The target is a DUF4183 domain-containing protein from the Bacillus cereus group.

Target sequence: MKKRNIQHINNASHLQSIGPTFPPFVTPHPRILKSDNLIYFALGNGKKMVFTNSDAIPQLSTSKILSSQEYSYANLFINGFLQPTVLYTIEKGCLILLTNEAPSVNVPVMLQFIVNYI

Starting minibinder: DSEDILEILKHIIKKLEKLLKKKGTKEKKRKIIKILFNLAKYIEEKGNNKALKKIFKKVIKLLKKFKKNPDKKYIEELIKILKQAEKYFEKYEN

All structures and binding effects here come from computed models of the complex, not from measurements.

## Design 1: Asp4Asn and Ile35Phe

Q: Are Asp4Asn and Ile35Phe together predicted to be favourable or unfavourable for binding?

A: Unfavourable. In the starting binder, Asp4 on helix 1 only grazes the target, while Ile35 on helix 2 rests against target Thr89 and Leu98. The variant cannot be docked with confidence, so its contacts are unknown. A rigid ring may fit poorly at 35, though the lost charge at 4 could also matter.

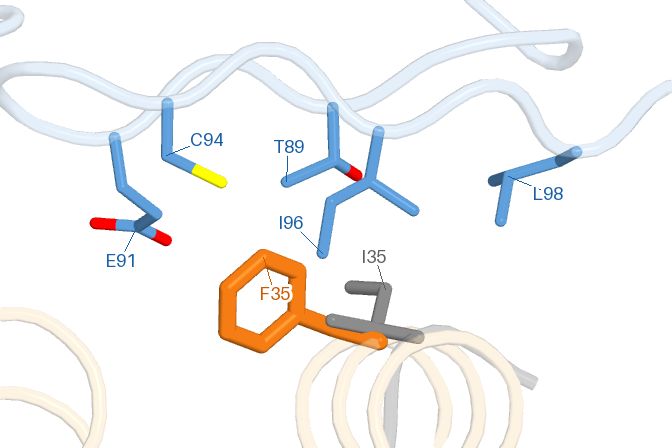
Ile35Phe near Thr89, Ile96 and Leu98, with the old side chain gray, the new one orange and target residues blue. Only one of the repeated predictions is pictured each time, with dashes for its possible hydrogen bonds; the text counts only contacts that most of the models share.

## Design 2: Lys31Met and Leu39Gln

Q: Is the Lys31Met, Leu39Gln variant expected to bind more poorly than the current lead, still the starting design?

A: Yes, more poorly. On binder helix 2, Lys31 leans on target Leu98 and Leu39 brushes target Val50. The substitutions remove a charge and put a polar amide beside a hydrophobic residue. Either could be costly, and no reliable pose emerges to tell them apart.

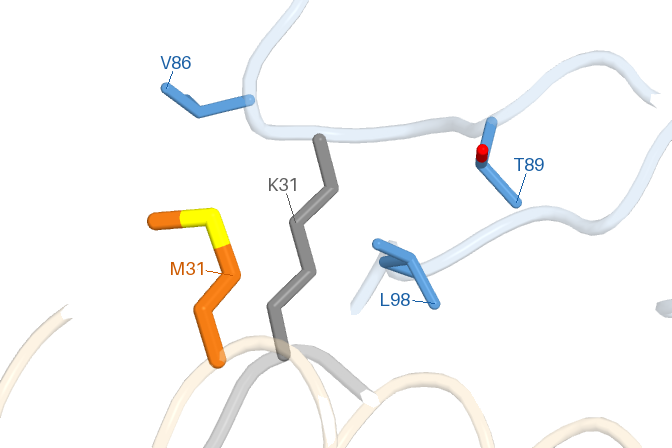
Lys31Met, laid onto the earlier pose, near target Val86, Thr89 and Leu98.

## Design 3: Asn38His and Leu39Ile

Q: Should Asn38His with Leu39Ile be considered a gain-of-binding variant?

A: No, it is predicted to lose binding. The binder's Asn38 hydrogen-bonds to the backbone of target Leu97, a strand residue. A bulkier histidine might not reproduce that geometry, but the variant's placement is uncertain and the reshaped side chain at 39 may share the blame.

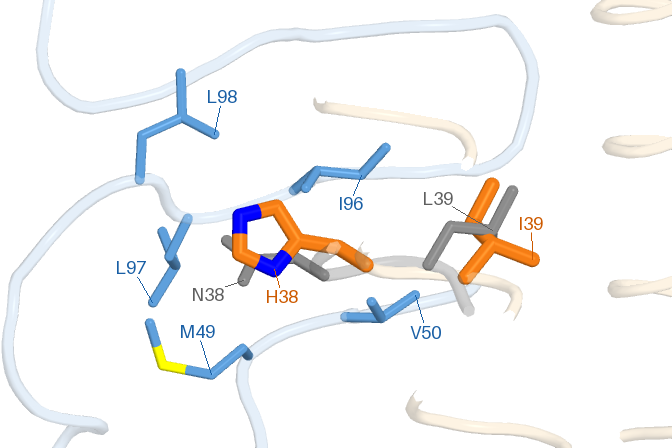
Asn38His and Leu39Ile near target Val50, Ile96 and Leu97.

## Design 4: Ile35Phe and Tyr42Leu

Q: Is pairing Ile35Phe with Tyr42Leu favourable or unfavourable for modelled binding?

A: Unfavourable. This alters two packing contacts of binder helix 2: Ile35 on target Thr89 and Leu98, and Tyr42 on target Val50. No trustworthy complex results. Phe35 again falls under suspicion, although leucine may also cover Val50 less well than a tyrosine ring.

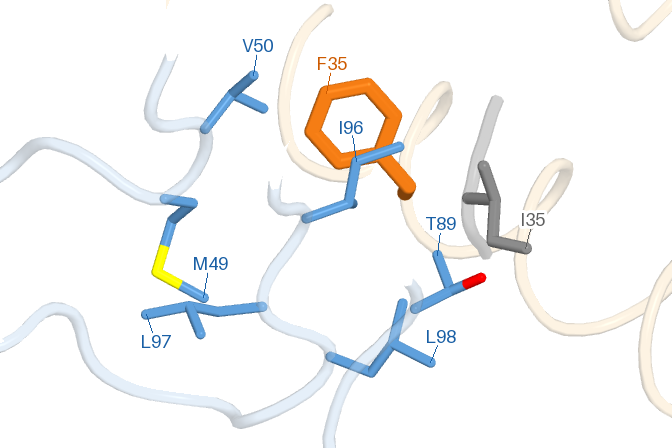
Ile35Phe near target Thr89, Ile96 and Leu98.

## Design 5: Lys34Met and Lys67Leu

Q: Do Lys34Met and Lys67Leu make a poorer predicted binder than the current lead?

A: Yes, a poorer one. Binder Lys34 lies against target Leu98 and hydrogen-bonds to its backbone, a bond methionine's side chain cannot make. Lys67, on helix 3, has no stable contact with the target. Without a dependable pose, the cause remains open.

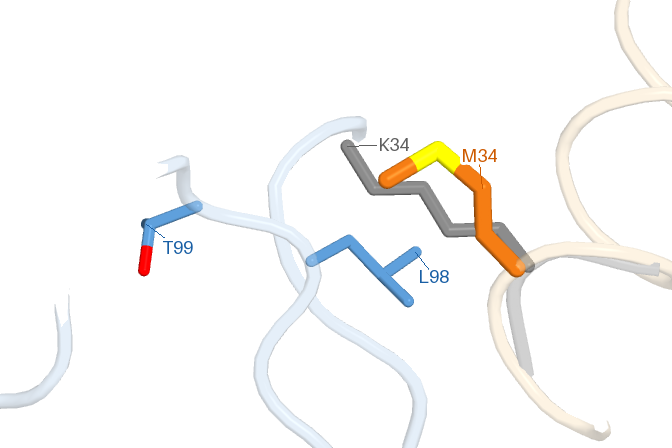
Lys34Met beside target Leu98 and Thr99.

## Design 6: His11Ser and Ile35Met

Q: Should His11Ser with Ile35Met be expected to gain binding?

A: Yes, it gains predicted binding and becomes the current lead. On binder helix 1, His11 hardly reaches target Glu91, whereas Ser11 hydrogen-bonds to it. Met35 keeps the contact with target Thr89 and trades Leu98 for Ile96. A small hydroxyl suits a carboxylate, and flexible methionine can plausibly settle between the two strands. Either or both may explain the gain.

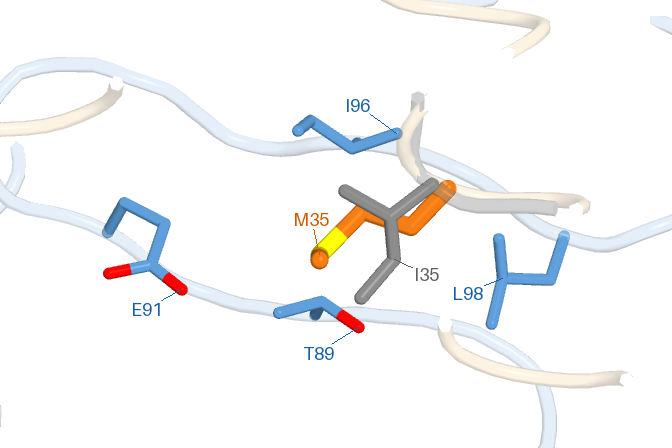
Ile35Met among target Thr89, Glu91, Ile96 and Leu98.

## Design 7: Lys34Arg and Met35Gln

Q: Are Lys34Arg and Met35Gln predicted to help or hinder binding?

A: They hinder it, despite new hydrogen bonds. Binder Arg34 keeps lysine's contacts with target Leu98 and also bonds to the Thr99 backbone. Gln35 stays on Thr89 and bonds to Glu91, but gives up Ile96. Elsewhere, binder Ile8 meets Glu91, and binder Lys46 approaches the like-charged target Lys48. Lost hydrophobic packing and charge repulsion may outweigh the additions.

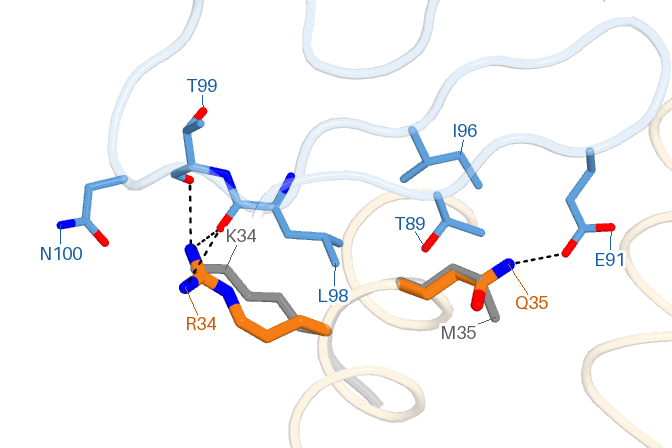
Met35Gln and Lys34Arg near target Thr89, Glu91, Ile96, Leu98 and Thr99.

## Design 8: Ile8Val and Leu39Gln

Q: Is the Ile8Val, Leu39Gln variant a poorer binder than the current lead?

A: Yes, far poorer by prediction, with no credible pose. In the lead, Ile8 on helix 1 sits against target Cys94, and Leu39 skims target Val50, Cys94 and Ile96. Valine trims away one carbon, while glutamine brings an amide to a nonpolar patch. Both designs containing Gln39 fare badly, suggesting a poor match, though neither tests it alone.

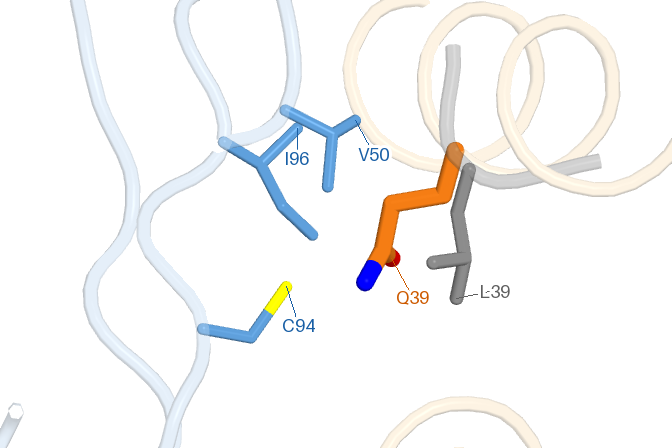
Leu39Gln, laid onto the earlier pose, near target Val50, Cys94 and Ile96.

## Design 9: Asp4Glu and Lys15Arg

Q: Does Asp4Glu with Lys15Arg count as a gain-of-binding variant?

A: No, predicted binding is about the same, and the lead stays. Both substitutions on helix 1 preserve charge. Glu4 keeps the hydrogen bond that Asp4 now makes to target Asn53 and adds packing on Asn53 and Gly93, while Arg15 retains lysine's salt bridge to target Glu91. Binder Asp1 also bonds to target Thr52 and Ser54, yet these extra contacts bring no clear benefit.

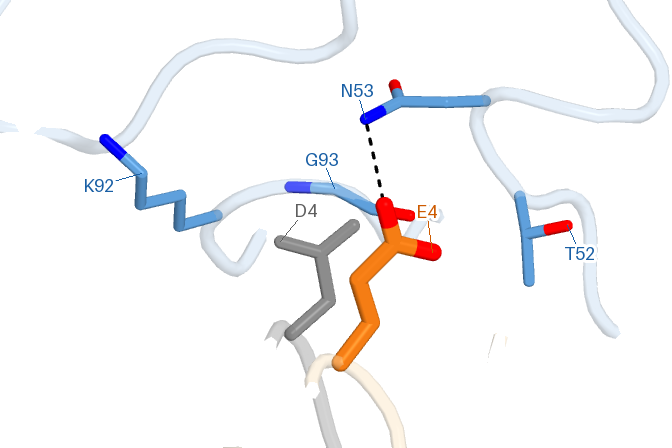
Asp4Glu near target Thr52, Asn53 and Gly93.

## Design 10: Lys15Ser and Leu39His

Q: Are Lys15Ser and Leu39His favourable or unfavourable for computed binding?

A: Strongly unfavourable, and the binder is no longer reliably placed. Serine at 15 cannot form the salt bridge to target Glu91, and histidine at 39 brings polar nitrogens toward target Val50, Cys94 and Ile96. That fits a dislike of polarity at 39, but the lost bridge may contribute.

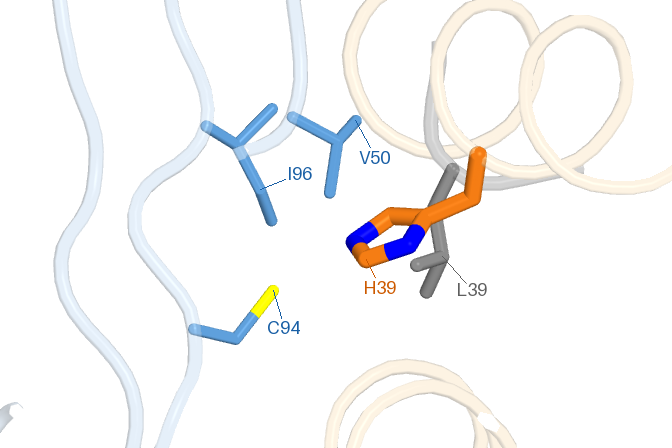
Leu39His near target Val50, Cys94 and Ile96.

## Design 11: Lys34Met and Met35Phe

Q: Would Lys34Met with Met35Phe bind more poorly than the current lead?

A: Yes, much more poorly in the prediction, which yields no convincing pose. The binder gives up Lys34's bond to the target Leu98 backbone and replaces the pliable Met35, on target Thr89 and Ile96, with a rigid ring. Every design with Phe35 has lost ground, hinting at crowding, though always alongside another substitution.

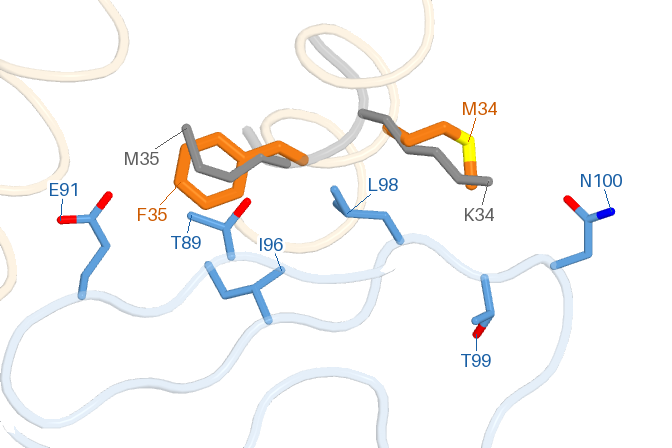
Met35Phe and Lys34Met near target Thr89, Ile96 and Leu98.

## Design 12: Lys31Arg and Lys34Met

Q: Should Lys31Arg with Lys34Met be considered a gain-of-binding variant?

A: Yes, the predicted gain is large, and it becomes the current lead. Binder Arg31 still lies on target Leu98 and adds hydrogen bonds to the backbone of Thr85, Val86 and Tyr88. Arginine's guanidinium has several donors, well suited to clustered backbone carbonyls. Met34 keeps the Leu98 packing without lysine's hydrogen bond.

Binder Ile8 and Met35 now touch target Glu91, and binder Asn38 touches target Met49, while Ser11 and Lys15 lose their bonds to Glu91. Since Met34 also appears in two losing designs, Arg31 is the likelier driver, though it is not tested alone.

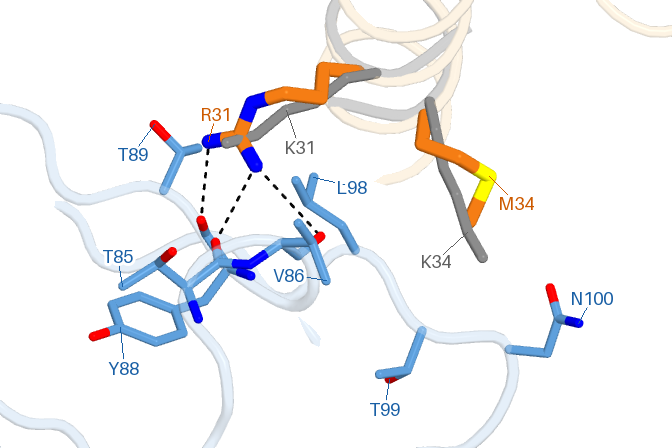
Lys31Arg and Lys34Met near target Thr85, Val86, Tyr88 and Leu98.

## Design 13: Asp4Tyr and Arg31Val

Q: Is combining Asp4Tyr and Arg31Val favourable or unfavourable for predicted binding?

A: Very unfavourable. Binder Tyr4 keeps the contact Asp4 now has with target Lys92 and adds Gly93. Val31 still touches target Leu98 but cannot make arginine's bonds to the Thr85, Val86 and Tyr88 backbone. Their loss is the most plausible cause, suggesting that packing alone does not replace them.

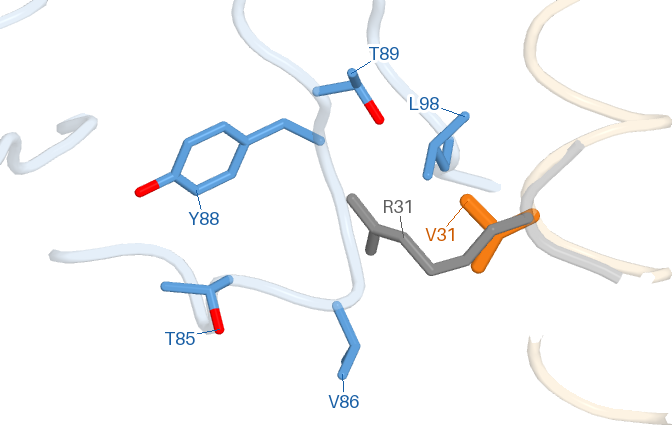
Arg31Val near target Thr85, Val86, Tyr88 and Leu98.

## Design 14: Ile8Val and Leu39Phe

Q: Is the Ile8Val, Leu39Phe variant a poorer binder than the current lead?

A: No, it is predicted to bind better and takes over as lead. Both binder positions keep their target partners: Glu91 and Cys94 for Val8, Ile96 for Phe39. Binder Ser11 regains its bond to Glu91, and binder Arg30 bonds to the Leu98 backbone. Binder Asp4 shifts from Lys92 to Gly93, and binder Tyr42 loses a contact with Thr52.

A smaller residue at 8 and a larger hydrophobic one at 39 may seat the helices better, though the contacts cannot apportion credit. Val8's presence here also points to Gln39 as the problem in design 8.

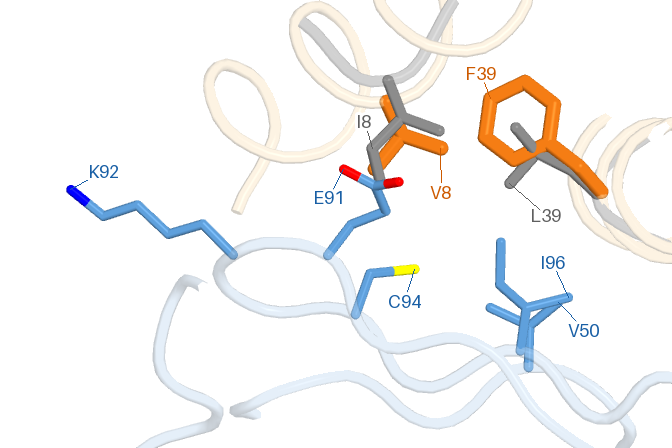
Ile8Val and Leu39Phe near target Val50, Glu91, Cys94 and Ile96.

## Design 15: Lys57Arg and Lys91Glu

Q: Should the binder substitutions Lys57Arg and Lys91Glu be expected to gain binding?

A: No, predicted binding is neutral, so the lead is unchanged. These positions, on helices 3 and 4, make no lasting contact with the target before or after, which probably explains why even a charge reversal matters little.

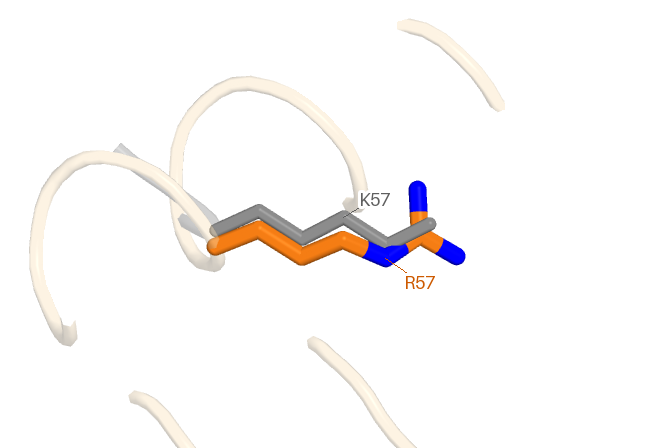
Lys57Arg, with no target residue close enough to draw.

## Design 16: Asp4Met and Phe37Lys

Q: Are Asp4Met and Phe37Lys favourable or unfavourable for modelled binding?

A: Neither; the pair looks neutral and is not kept. Binder Met4 adds target Cys94 to the existing Gly93 contact, while position 37 on helix 2 engages the target with neither side chain. Binder Arg31 and Tyr42 pick up packing on target Val86 and Thr52, respectively, without a clear payoff.

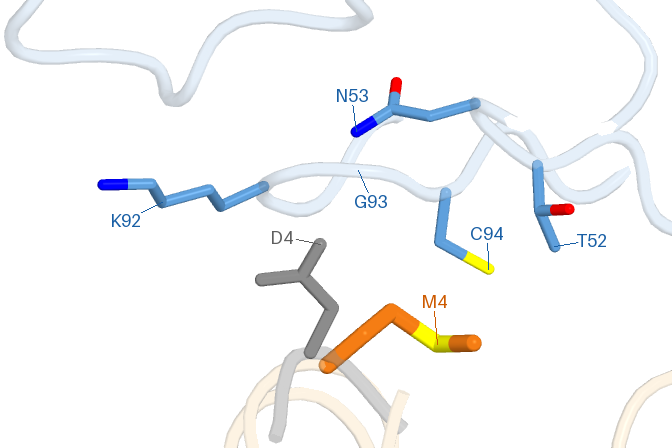
Asp4Met near target Gly93 and Cys94.

## What the predictions favor

The best design overall is design 14, carrying Ile8Val, His11Ser, Lys31Arg, Lys34Met, Ile35Met and Leu39Phe. Its interface is confidently modelled, and it is predicted to bind far better than the start.

Final sequence: DSEDILEVLKSIIKKLEKLLKKKGTKEKKRRIIMMLFNFAKYIEEKGNNKALKKIFKKVIKLLKKFKKNPDKKYIEELIKILKQAEKYFEKYEN

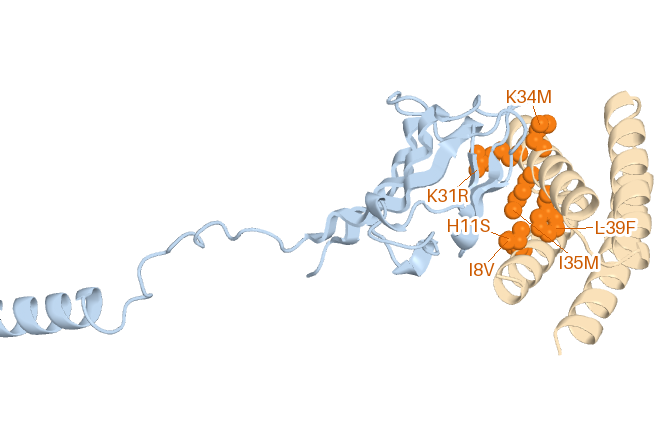
The final complex, with the target pale blue, the binder pale orange and side chains that differ from the start as orange spheres.

The predictions favor a binder whose helix 2 combines backbone hydrogen bonds with hydrophobic packing. Arg31 appears central, bonding in the final model to target Thr85 and Tyr88, while Arg30 bonds to Val86 and Leu98, and Asn38 to Leu97. Beside these, the models favor nonpolar cover: Met34 on Leu98 (in the company of Arg31), flexible Met35 across Thr89, Glu91 and Ile96, Phe39 on Ile96, and the Tyr42 ring on Val50.

On binder helix 1, small side chains suit the models, with Val8 against target Glu91 and Cys94, and Ser11 bonded to Glu91. Extra contacts from position 4 bring no evident gain, nor do the tested changes at 37, 57 and 91.

The predictions argue against phenylalanine or glutamine at 35, polar residues at 39, and giving up arginine at 31. Designs replacing Asn38 or Tyr42 also fare worse, and binder Lys46 near target Lys48 remains a possible repulsion. Because all substitutions come in pairs, each single-position preference is an inference.